Designing a minibinder against a DUF4468 domain-containing protein

The target was a DUF4468 domain-containing protein from a Flavobacteriales bacterium. Its site comprised a β-sheet with an accessible strand edge, the loop leading into that strand, and an adjacent helix.

Target sequence: MGRYFWLLFALLAGRFGIAQSADSSMAITFTGAINLPLAMKPMHALAMEAWKVSFGREPGAAIVLNDADKGVLEATAHFNYRSAKLNGREETMGRVSYRVRIRSENGTCSVGVTQFKHQGNKAALRGGIDLGLVTVSGPPLGRTPGLSPWGAKNIMAEVRARSRSTADRVIRAFVAAMQATASDR

Starting 66-residue minibinder: MAVTIKVLRKGKLQVLLFDLETDELRELTPEEAEDARENNPKGFPSDEALDDFFERSGKALREASR

The two are predicted to dock like this:
């Protein structure tokens, strides 16, 4: 009975490994897909059209790569951010930029929305505070002068939730546009 | 280790679970569906890792459609 110290230590060490092995410091990524009976090149052309009526309507939307030979489309966009919480700081008002990667293959089109990066509005009072890369979990990776550690973690959590909401909306719009345009043909 | 993926099937957006160790694709259990509203998405360390995921999950999706 009194020899359980080593068993507890082993369990704790294993738990720390699992807790640290997560993607906590990696950029969050939201994904979607659709199957259509199309070869890669027609699939890519369809994805370009679907992009225009989905991601392409988002603020700052721009295509940065269109590789029809590999069926890859990359784009960028952003959403405006203002904290809804009373403990949110006006200095964190700004933008969250993100990157879209769309890959077309024979039979499948896949989309990822990733590399969400928060920038405070530098024209705001006190010069704005950047939270930086929106990671899977935890507080901002870099320093956030002007925020407590708890405040920075809370604002990052709100930014993460807004990023999820944005990605869910635009991925839904994209795959729906893919299906609608494919059905019209 | 598993990743959720949003798939349009029969005019309805579904959330599926893709197992990165087995490449198996399945529907969420009711408990998992409840947790998915709060679960963080997977991070990917590179474009190559994301593309690998696209290739593996795309293959699984095509096989499930037959």
């Amino acid at each position: 009975m009194g020899r359980y110290f080593w068993l507890l230590f082993a369990l704790l060490a294993g738990r720390f490994g699992i807790a640290q092995s997560a993607d906590s410091s990696m950029a969050i990524t939201f994904t979607g897909a659709i199957n259509l009976p199309l070869a890669m090149k027609p699939m890519h052309a369809l994805a370009m059209e679907a992009w225009k009526v989905s991601f392409g309507r988002e603020p700052g939307a721009a295509i940065v790569l269109n590789d029809a030979d590999k069926g890859v489309l990359e784009a960028t966009a952003h959403f405006n951010y203002r904290s809804a919480k009373l403990n949110g700081r006006e200095e964190t008002m700004g933008r969250v930029s993100y990157r879209v990667r769309i890959r077309s293959e024979n039979g499948t089109c896949s989309v990822g929305v990733t590399q969400f990066k928060h920038q405070g509005n530098k024209a705001a009072l006190r010069g704005g505070i950047d939270l930086g890369l929106v990671t899977v979990s935890g507080p901002p990776l870099g320093r956030t002068p002007g925020l407590s550690p708890w405040g920075a973690k809370n604002i990052m959590a709100e930014v993460r939730a807004r990023s999820r909401s944005t990605a869910d909306r635009v991925i839904r719009a994209f795959v729906a546009a893919m299906q609608a345009t494919a059905s019209d043909r | 280790m598993a990743v959720t993926i949003k798939v349009l099937r029969k005019g309805k957006l579904q959330v599926l679970l893709f197992d990165l160790e087995t490449d198996e694709l399945r529907e969420l259990t009711p408990e998992e569906a409840e947790d998915a509203r709060e679960n963080n998405p997977k991070g990917f360390p590179s474009d190559e890792a994301l593309d690998d995921f696209f290739e593996r999950s795309g293959k699984a999706l095509r096989e499930a459609s037959r």

All structures and outcomes were computed, and none was confirmed by experiment. Every replacement was made in the binder and compared with the current lead, initially the starting design.

Trial 1. Phe44Trp enlarged a loop residue that rested on target Thr29. The calculation strongly disfavored it, and no reliable bound arrangement emerged. The larger indole may not have fitted there.

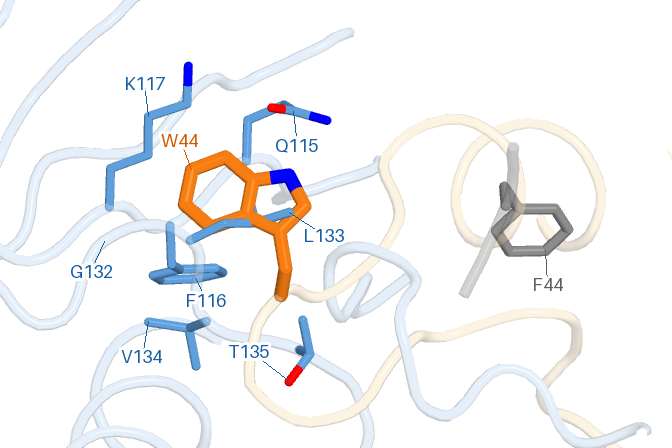
Phe44Trp on the earlier pose near target Gln115 and Phe116, with the old side chain gray, the new one orange and target residues blue. These views use one predicted model apiece and draw its polar contacts as dashes; the description keeps to bonds found in a majority of the models.

Trial 2. Val7Ile+Lys42Phe+Phe53Leu+Arg62Lys spanned the first strand, loop and second helix. Val7 grazed target Ala33 and Phe53 lay on target Thr31, while Lys42 and Arg62 formed salt bridges with target Asp23 and Glu105, respectively. The variant ranked far worse. Its placement was uncertain, and no single replacement could be blamed.

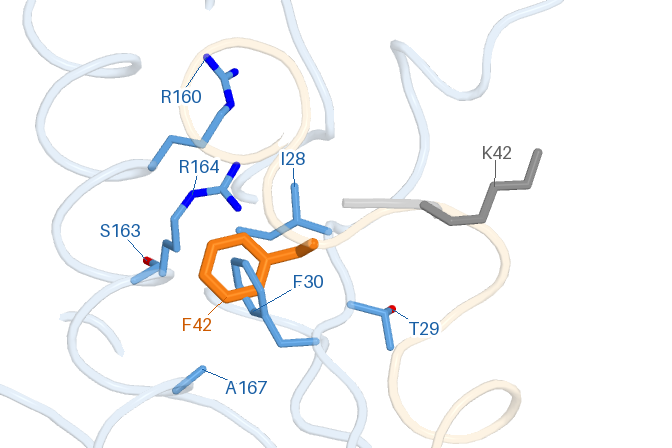
Lys42Phe on the earlier pose, with target Thr29, Phe30 and Arg164.

Trial 3. Asp51Leu removed a second-helix carboxylate that paired with target Arg101; the residue also made a backbone hydrogen bond with target Arg103. The modelled interface deteriorated. Leucine only brushed the two arginines, suggesting that a hydrocarbon could not substitute for charge pairing.

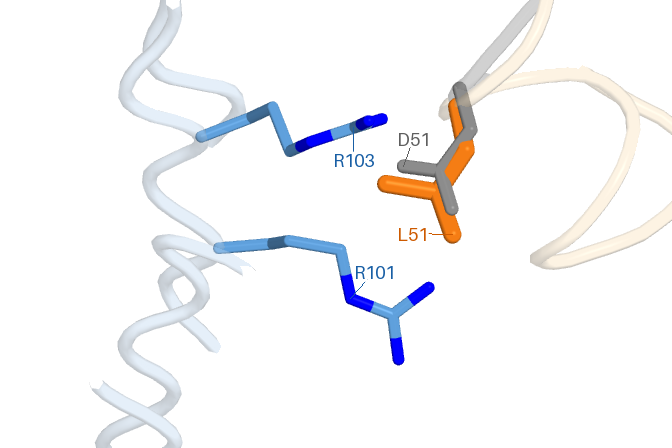
Asp51Leu with target Arg101 and Arg103.

Trial 4. Ile5Arg+Lys42Pro altered a strand residue lying across target Thr31 to Ala33 and a loop residue whose backbone bonded to that of target Thr29. The predicted effect was strongly negative, with no dependable pose. Proline lacks an amide hydrogen and arginine is costly to bury, so either might have disturbed backbone pairing.

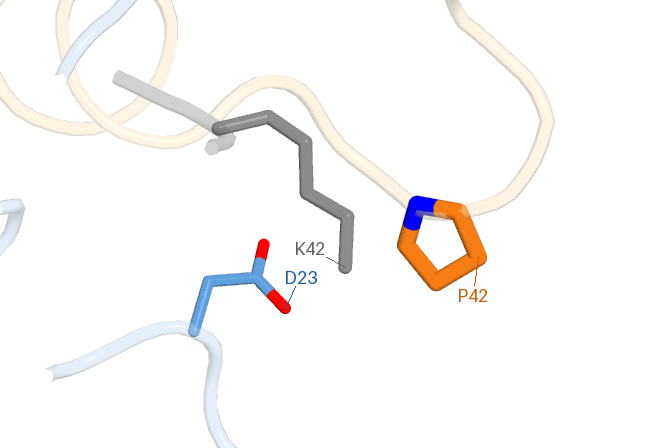
Lys42Pro on the earlier pose, with target Asp23.

Trial 5. Lys42Asp reversed the charge facing target Asp23. This was predicted to destabilize the complex severely. The binder found no convincing position, possibly because the two carboxylates repelled each other.

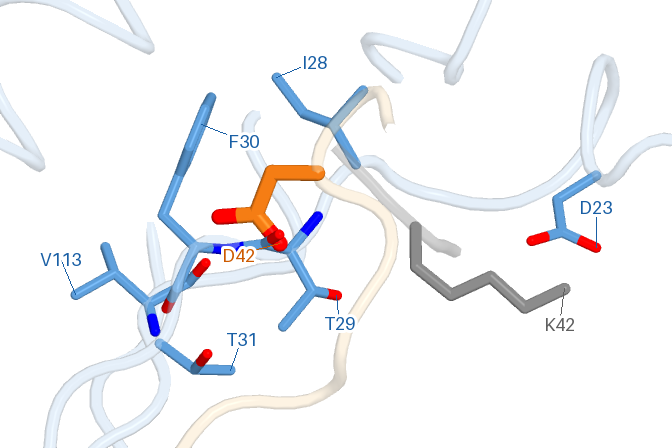
Lys42Asp on the earlier pose, with target Asp23 and Thr29.

Trial 6. Glu38Ser+Leu50Met+Phe53Leu+Leu61Ile involved both helices. Glu38 skimmed target Arg164, Leu50 and Phe53 leaned on target Arg101 and Thr31, and Leu61 made a backbone hydrogen bond with target Asn35. The set was heavily disfavored and could not be placed with confidence. It shared Phe53Leu with trial 2, which cast suspicion on that replacement without isolating it.

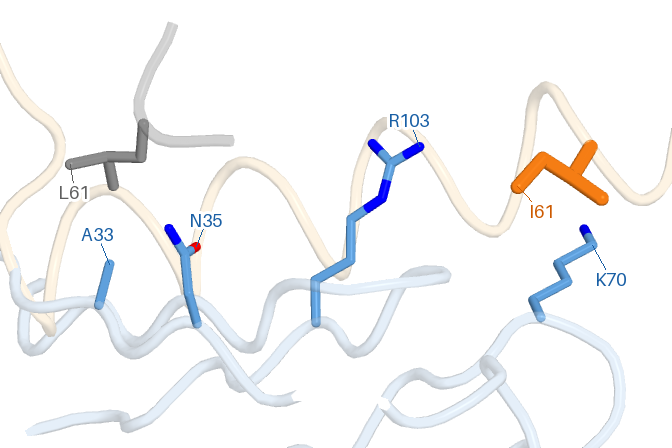
Leu61Ile on the earlier pose, with target Ala33 and Asn35.

Trial 7. Arg26Val+Arg37Tyr removed two positive charges. Arg26, in the third strand, had no persistent target contact, and Arg37, in the first helix, lightly touched target Arg164. The modelled interface improved, and the variant became the current lead. Val26 remained uninvolved, but Tyr37 packed against target Arg164, which also gained a salt bridge from binder Glu34. Binder Pro41 traded target Phe30 for Val136. A ring probably suited the arginine better than a like charge, although neither replacement was tried alone.

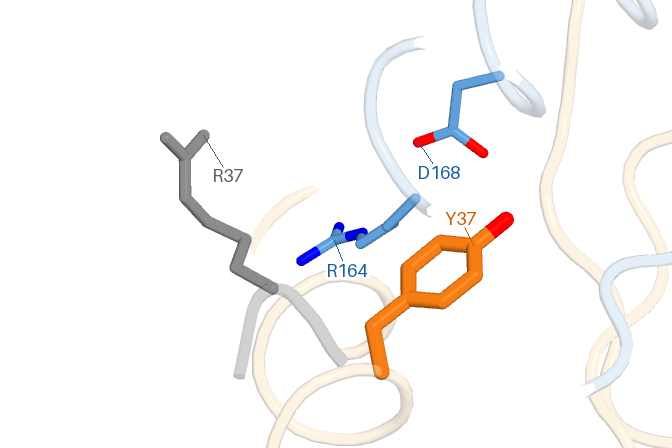
Arg37Tyr with target Arg164 and Asp168, the old binder laid onto the new pose.

Trial 8. Glu24Leu+Asp51Glu changed a third-strand residue without lasting target contact and lengthened the acid paired with target Arg101. The pair ranked worse. Glu51 formed salt bridges with both target Arg101 and Arg103, but binder Asp47 lost its bridge to the former and binder Ser65 its hydrogen bond to target Asn35. The longer acid may have displaced its neighbor, though Leu24 could also have contributed.

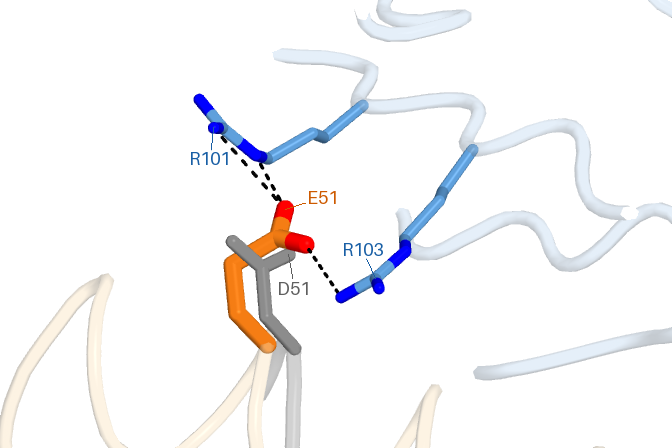
Asp51Glu with target Arg101 and Arg103.

Trial 9. Leu8Phe+Asp51Leu enlarged a strand residue touching target Ile34, Val175 and Gln179, and removed the acid facing target Arg101. The predicted effect was negative. Phe8 kept the packing and made a backbone bond to target Ala33, whereas Leu51 hardly reached target Arg103. Given trial 3, the missing acid was the likelier cause.

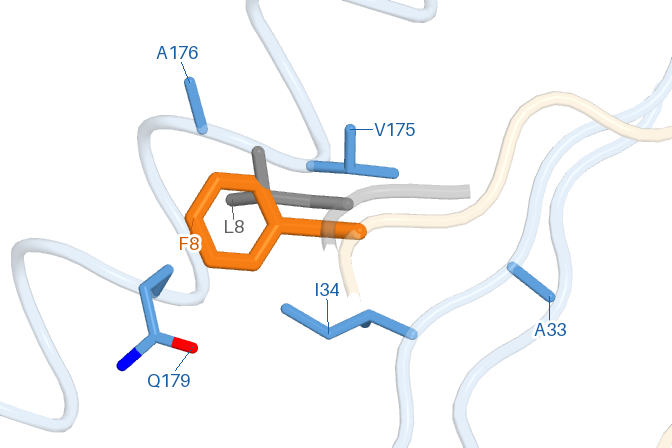
Leu8Phe with target Ile34, Val175 and Gln179.

Trial 10. Leu13Phe altered a second-strand residue resting on target Arg172. The calculation favored it, making this the current lead. The ring reached both target Arg172 and Val175, and binder Asp51 gained a salt bridge to target Arg103, although some contacts elsewhere were lost. Broader coverage of the target helix plausibly explained the gain.

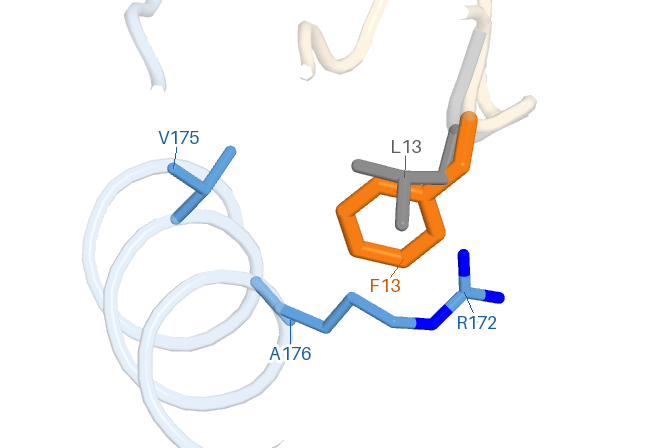
Leu13Phe with target Arg172, Val175 and Ala176.

Trial 11. Phe13Tyr+Phe44Gln+Asp47Thr+Arg62Lys changed the rings on target Arg172 and Thr29, together with the second-helix salt bridges to target Arg101 and Glu105. The modelled interface deteriorated sharply, and the binder shifted. Tyr13, Gln44 and Thr47 found hydrogen bonds to target Asp168, Ala27 and Glu74, respectively, but both bridges vanished, as did position 13's contact with target Val175. The new polar contacts apparently did not compensate.

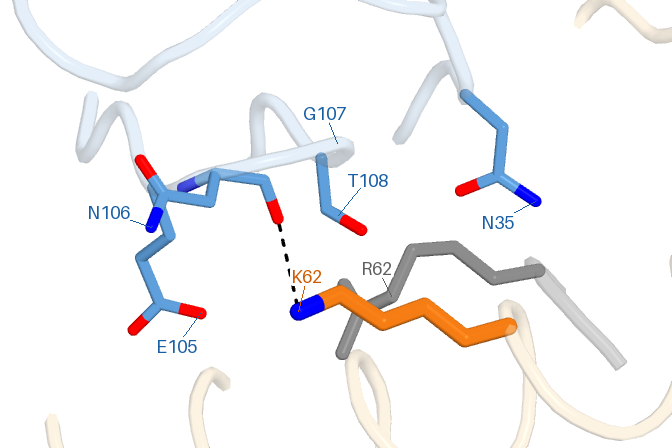
Arg62Lys with target Glu105, Asn106 and Gly107.

Trial 12. Lys6His+Phe13Met+Leu50Phe+Phe54Tyr affected both flanks of the site. Lys6, in the first strand, paired with target Asp168, and Phe13 covered target Arg172 and Val175. In the second helix, Leu50 lay on target Arg101 and Phe54 on target Arg103, Ser110 and Val111. The combination ranked far worse and gave no trustworthy pose, leaving the cause unresolved.

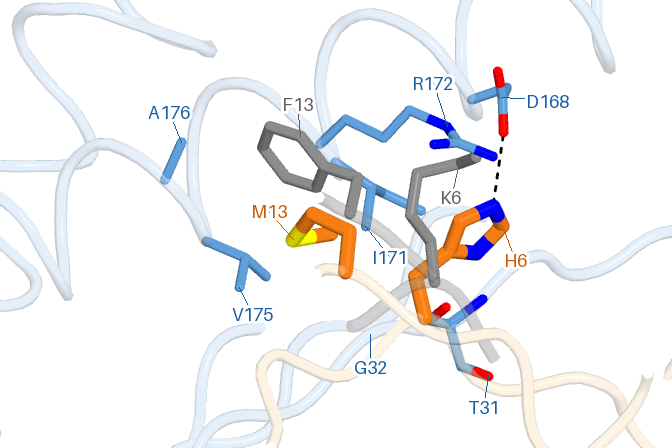
Lys6His+Phe13Met with target Asp168, Arg172 and Val175.

Trial 13. Ile5Asn+Leu8Tyr+Lys42His+Gly43Phe altered the first strand and loop. Ile5 touched target Gly32, Leu8 met target Val175 and Gln179, Lys42 paired with target Asp23, and Gly43 grazed target Met26. The set was predicted to destabilize the complex. Asn5 hydrogen-bonded to the target strand, Tyr8 added target Ile34, and Phe43 took over packing on target Met26 from binder Pro45, while His42 lacked the salt bridge. These mixed changes offered no clear explanation.

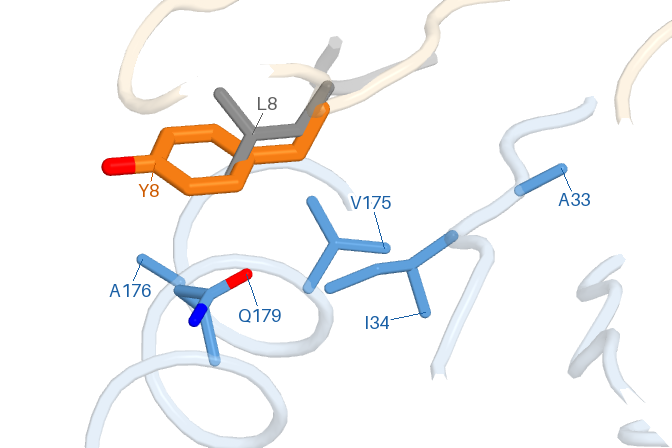
Leu8Tyr with target Ile34, Val175 and Gln179.

Trial 14. Phe54Tyr added a hydroxyl to the ring lying on target Arg103, Ser110 and Val111. It was strongly disfavored. Tyr54 retained that packing and hydrogen-bonded to the backbone of target Arg101 and Gly112, so the contacts did not explain the loss. Burying the hydroxyl may have cost more than its bonds returned. This replacement might also have accounted for trial 12.

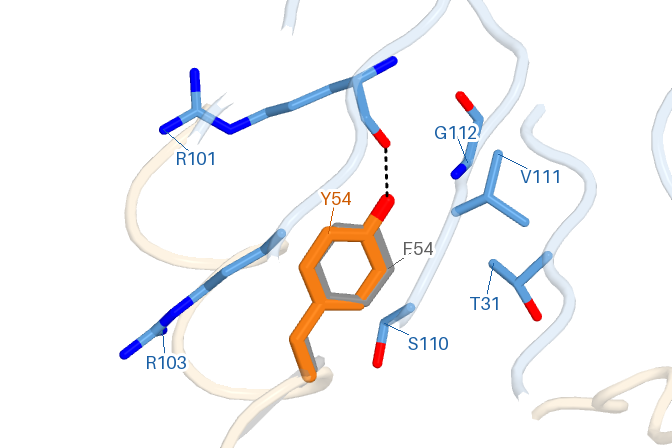
Phe54Tyr with target Arg101, Arg103, Ser110 and Gly112.

Trial 15. Gly43Ala+Arg62Val changed the loop glycine near target Met26 and Thr29 and the arginine bonded to target Glu105, Asn106 and Thr108. The predicted effect was markedly negative, and the pose became unreliable. The loop may have needed glycine's flexibility, or β-branched valine may have suited the helix poorly.

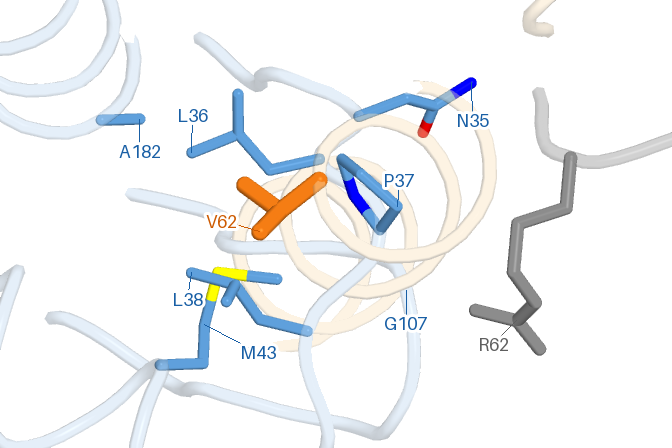
Arg62Val on the earlier pose, with target Asn35 and Gly107.

Trial 16. Lys6Asn+Lys42Phe+Asp47Glu+Arg62Glu altered residues forming salt bridges with target Asp168, Asp23, Arg101 and Glu105, respectively. Lys6 also sat near the like charge of target Arg172. The variant ranked better and became the current lead. Asn6 hydrogen-bonded to target Asp168 without that repulsion, and Asn6 and Phe42 preserved the backbone pairing. Glu47 kept its bridge, Glu62 made only faint contact, and binder Leu8 and Phe54 packed more broadly. Less positive charge probably suited this arginine-rich surface, but no replacement could be credited individually. The bridges from positions 6, 42 and 62 were evidently dispensable in this combination.

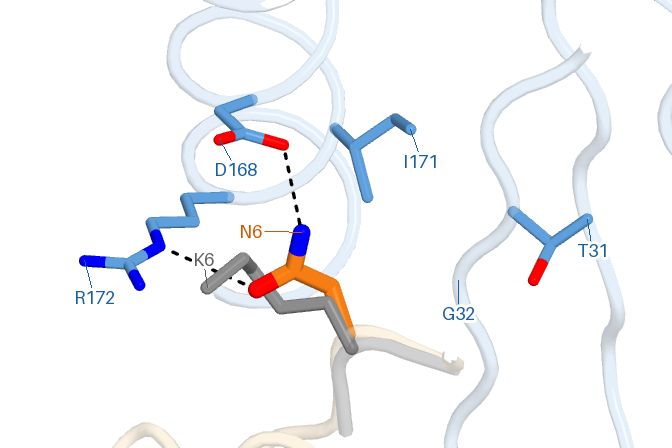
Lys6Asn with target Thr31, Asp168 and Arg172.

Trial 17. Asn39Gln lengthened a first-helix residue that had no stable target contact. The ranking was essentially unchanged, and the current lead was retained. Gln39 merely brushed target Leu7, probably too lightly to matter.

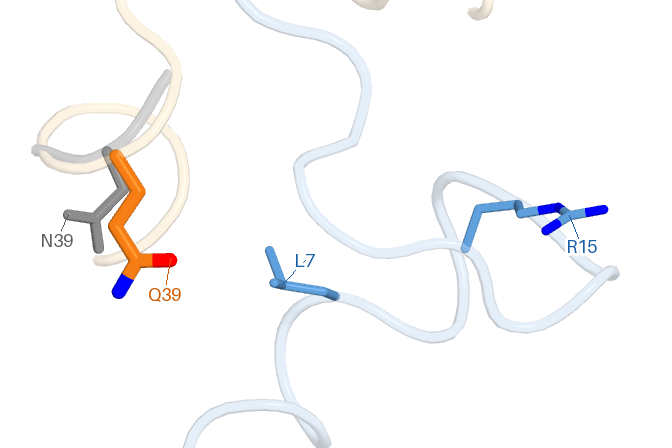
Asn39Gln with target Leu7 and Arg15.

The best design was that of trial 16, carrying Lys6Asn+Leu13Phe+Arg26Val+Arg37Tyr+Lys42Phe+Asp47Glu+Arg62Glu. It ranked far better than the start, with a confidently predicted interface.

Final sequence: MAVTINVLRKGKFQVLLFDLETDELVELTPEEAEDAYENNPFGFPSEEALDDFFERSGKALEEASR

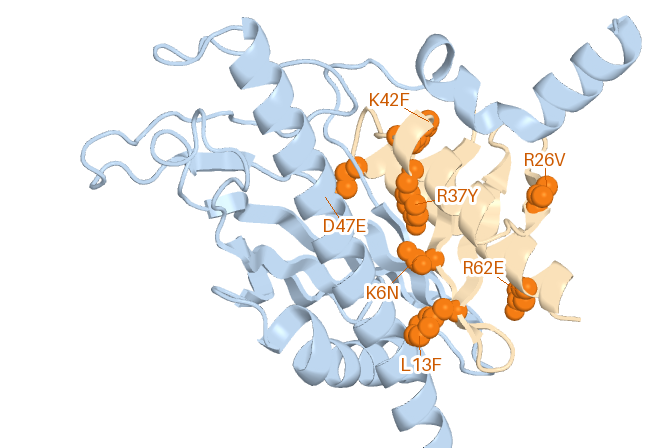
The final complex, with the target pale blue, the binder pale orange and side chains differing from the start as orange spheres.

The predictions favored a binder anchored by backbone hydrogen bonds, from position 6 to target Thr31 and Ala33 and from position 42 to target Thr29. Along the target helix, they favored leucine at binder position 8 against Val175, phenylalanine at 13 against Arg172, and tyrosine at 37 with glutamate at 34 beside Arg164. Across the target sheet, they favored acids at binder positions 47 and 51 facing Arg101, and phenylalanine at 54. Binder Phe44, Leu50 and Phe53 completed the packing.

The clearest things to avoid, each disfavored on its own, were tryptophan at binder position 44, aspartate at 42, leucine at 51 and tyrosine at 54. Combined replacements also argued, less firmly, against positive charges beside the target's arginines. Additional hydrogen bonds or salt bridges did not by themselves ensure a better predicted interface.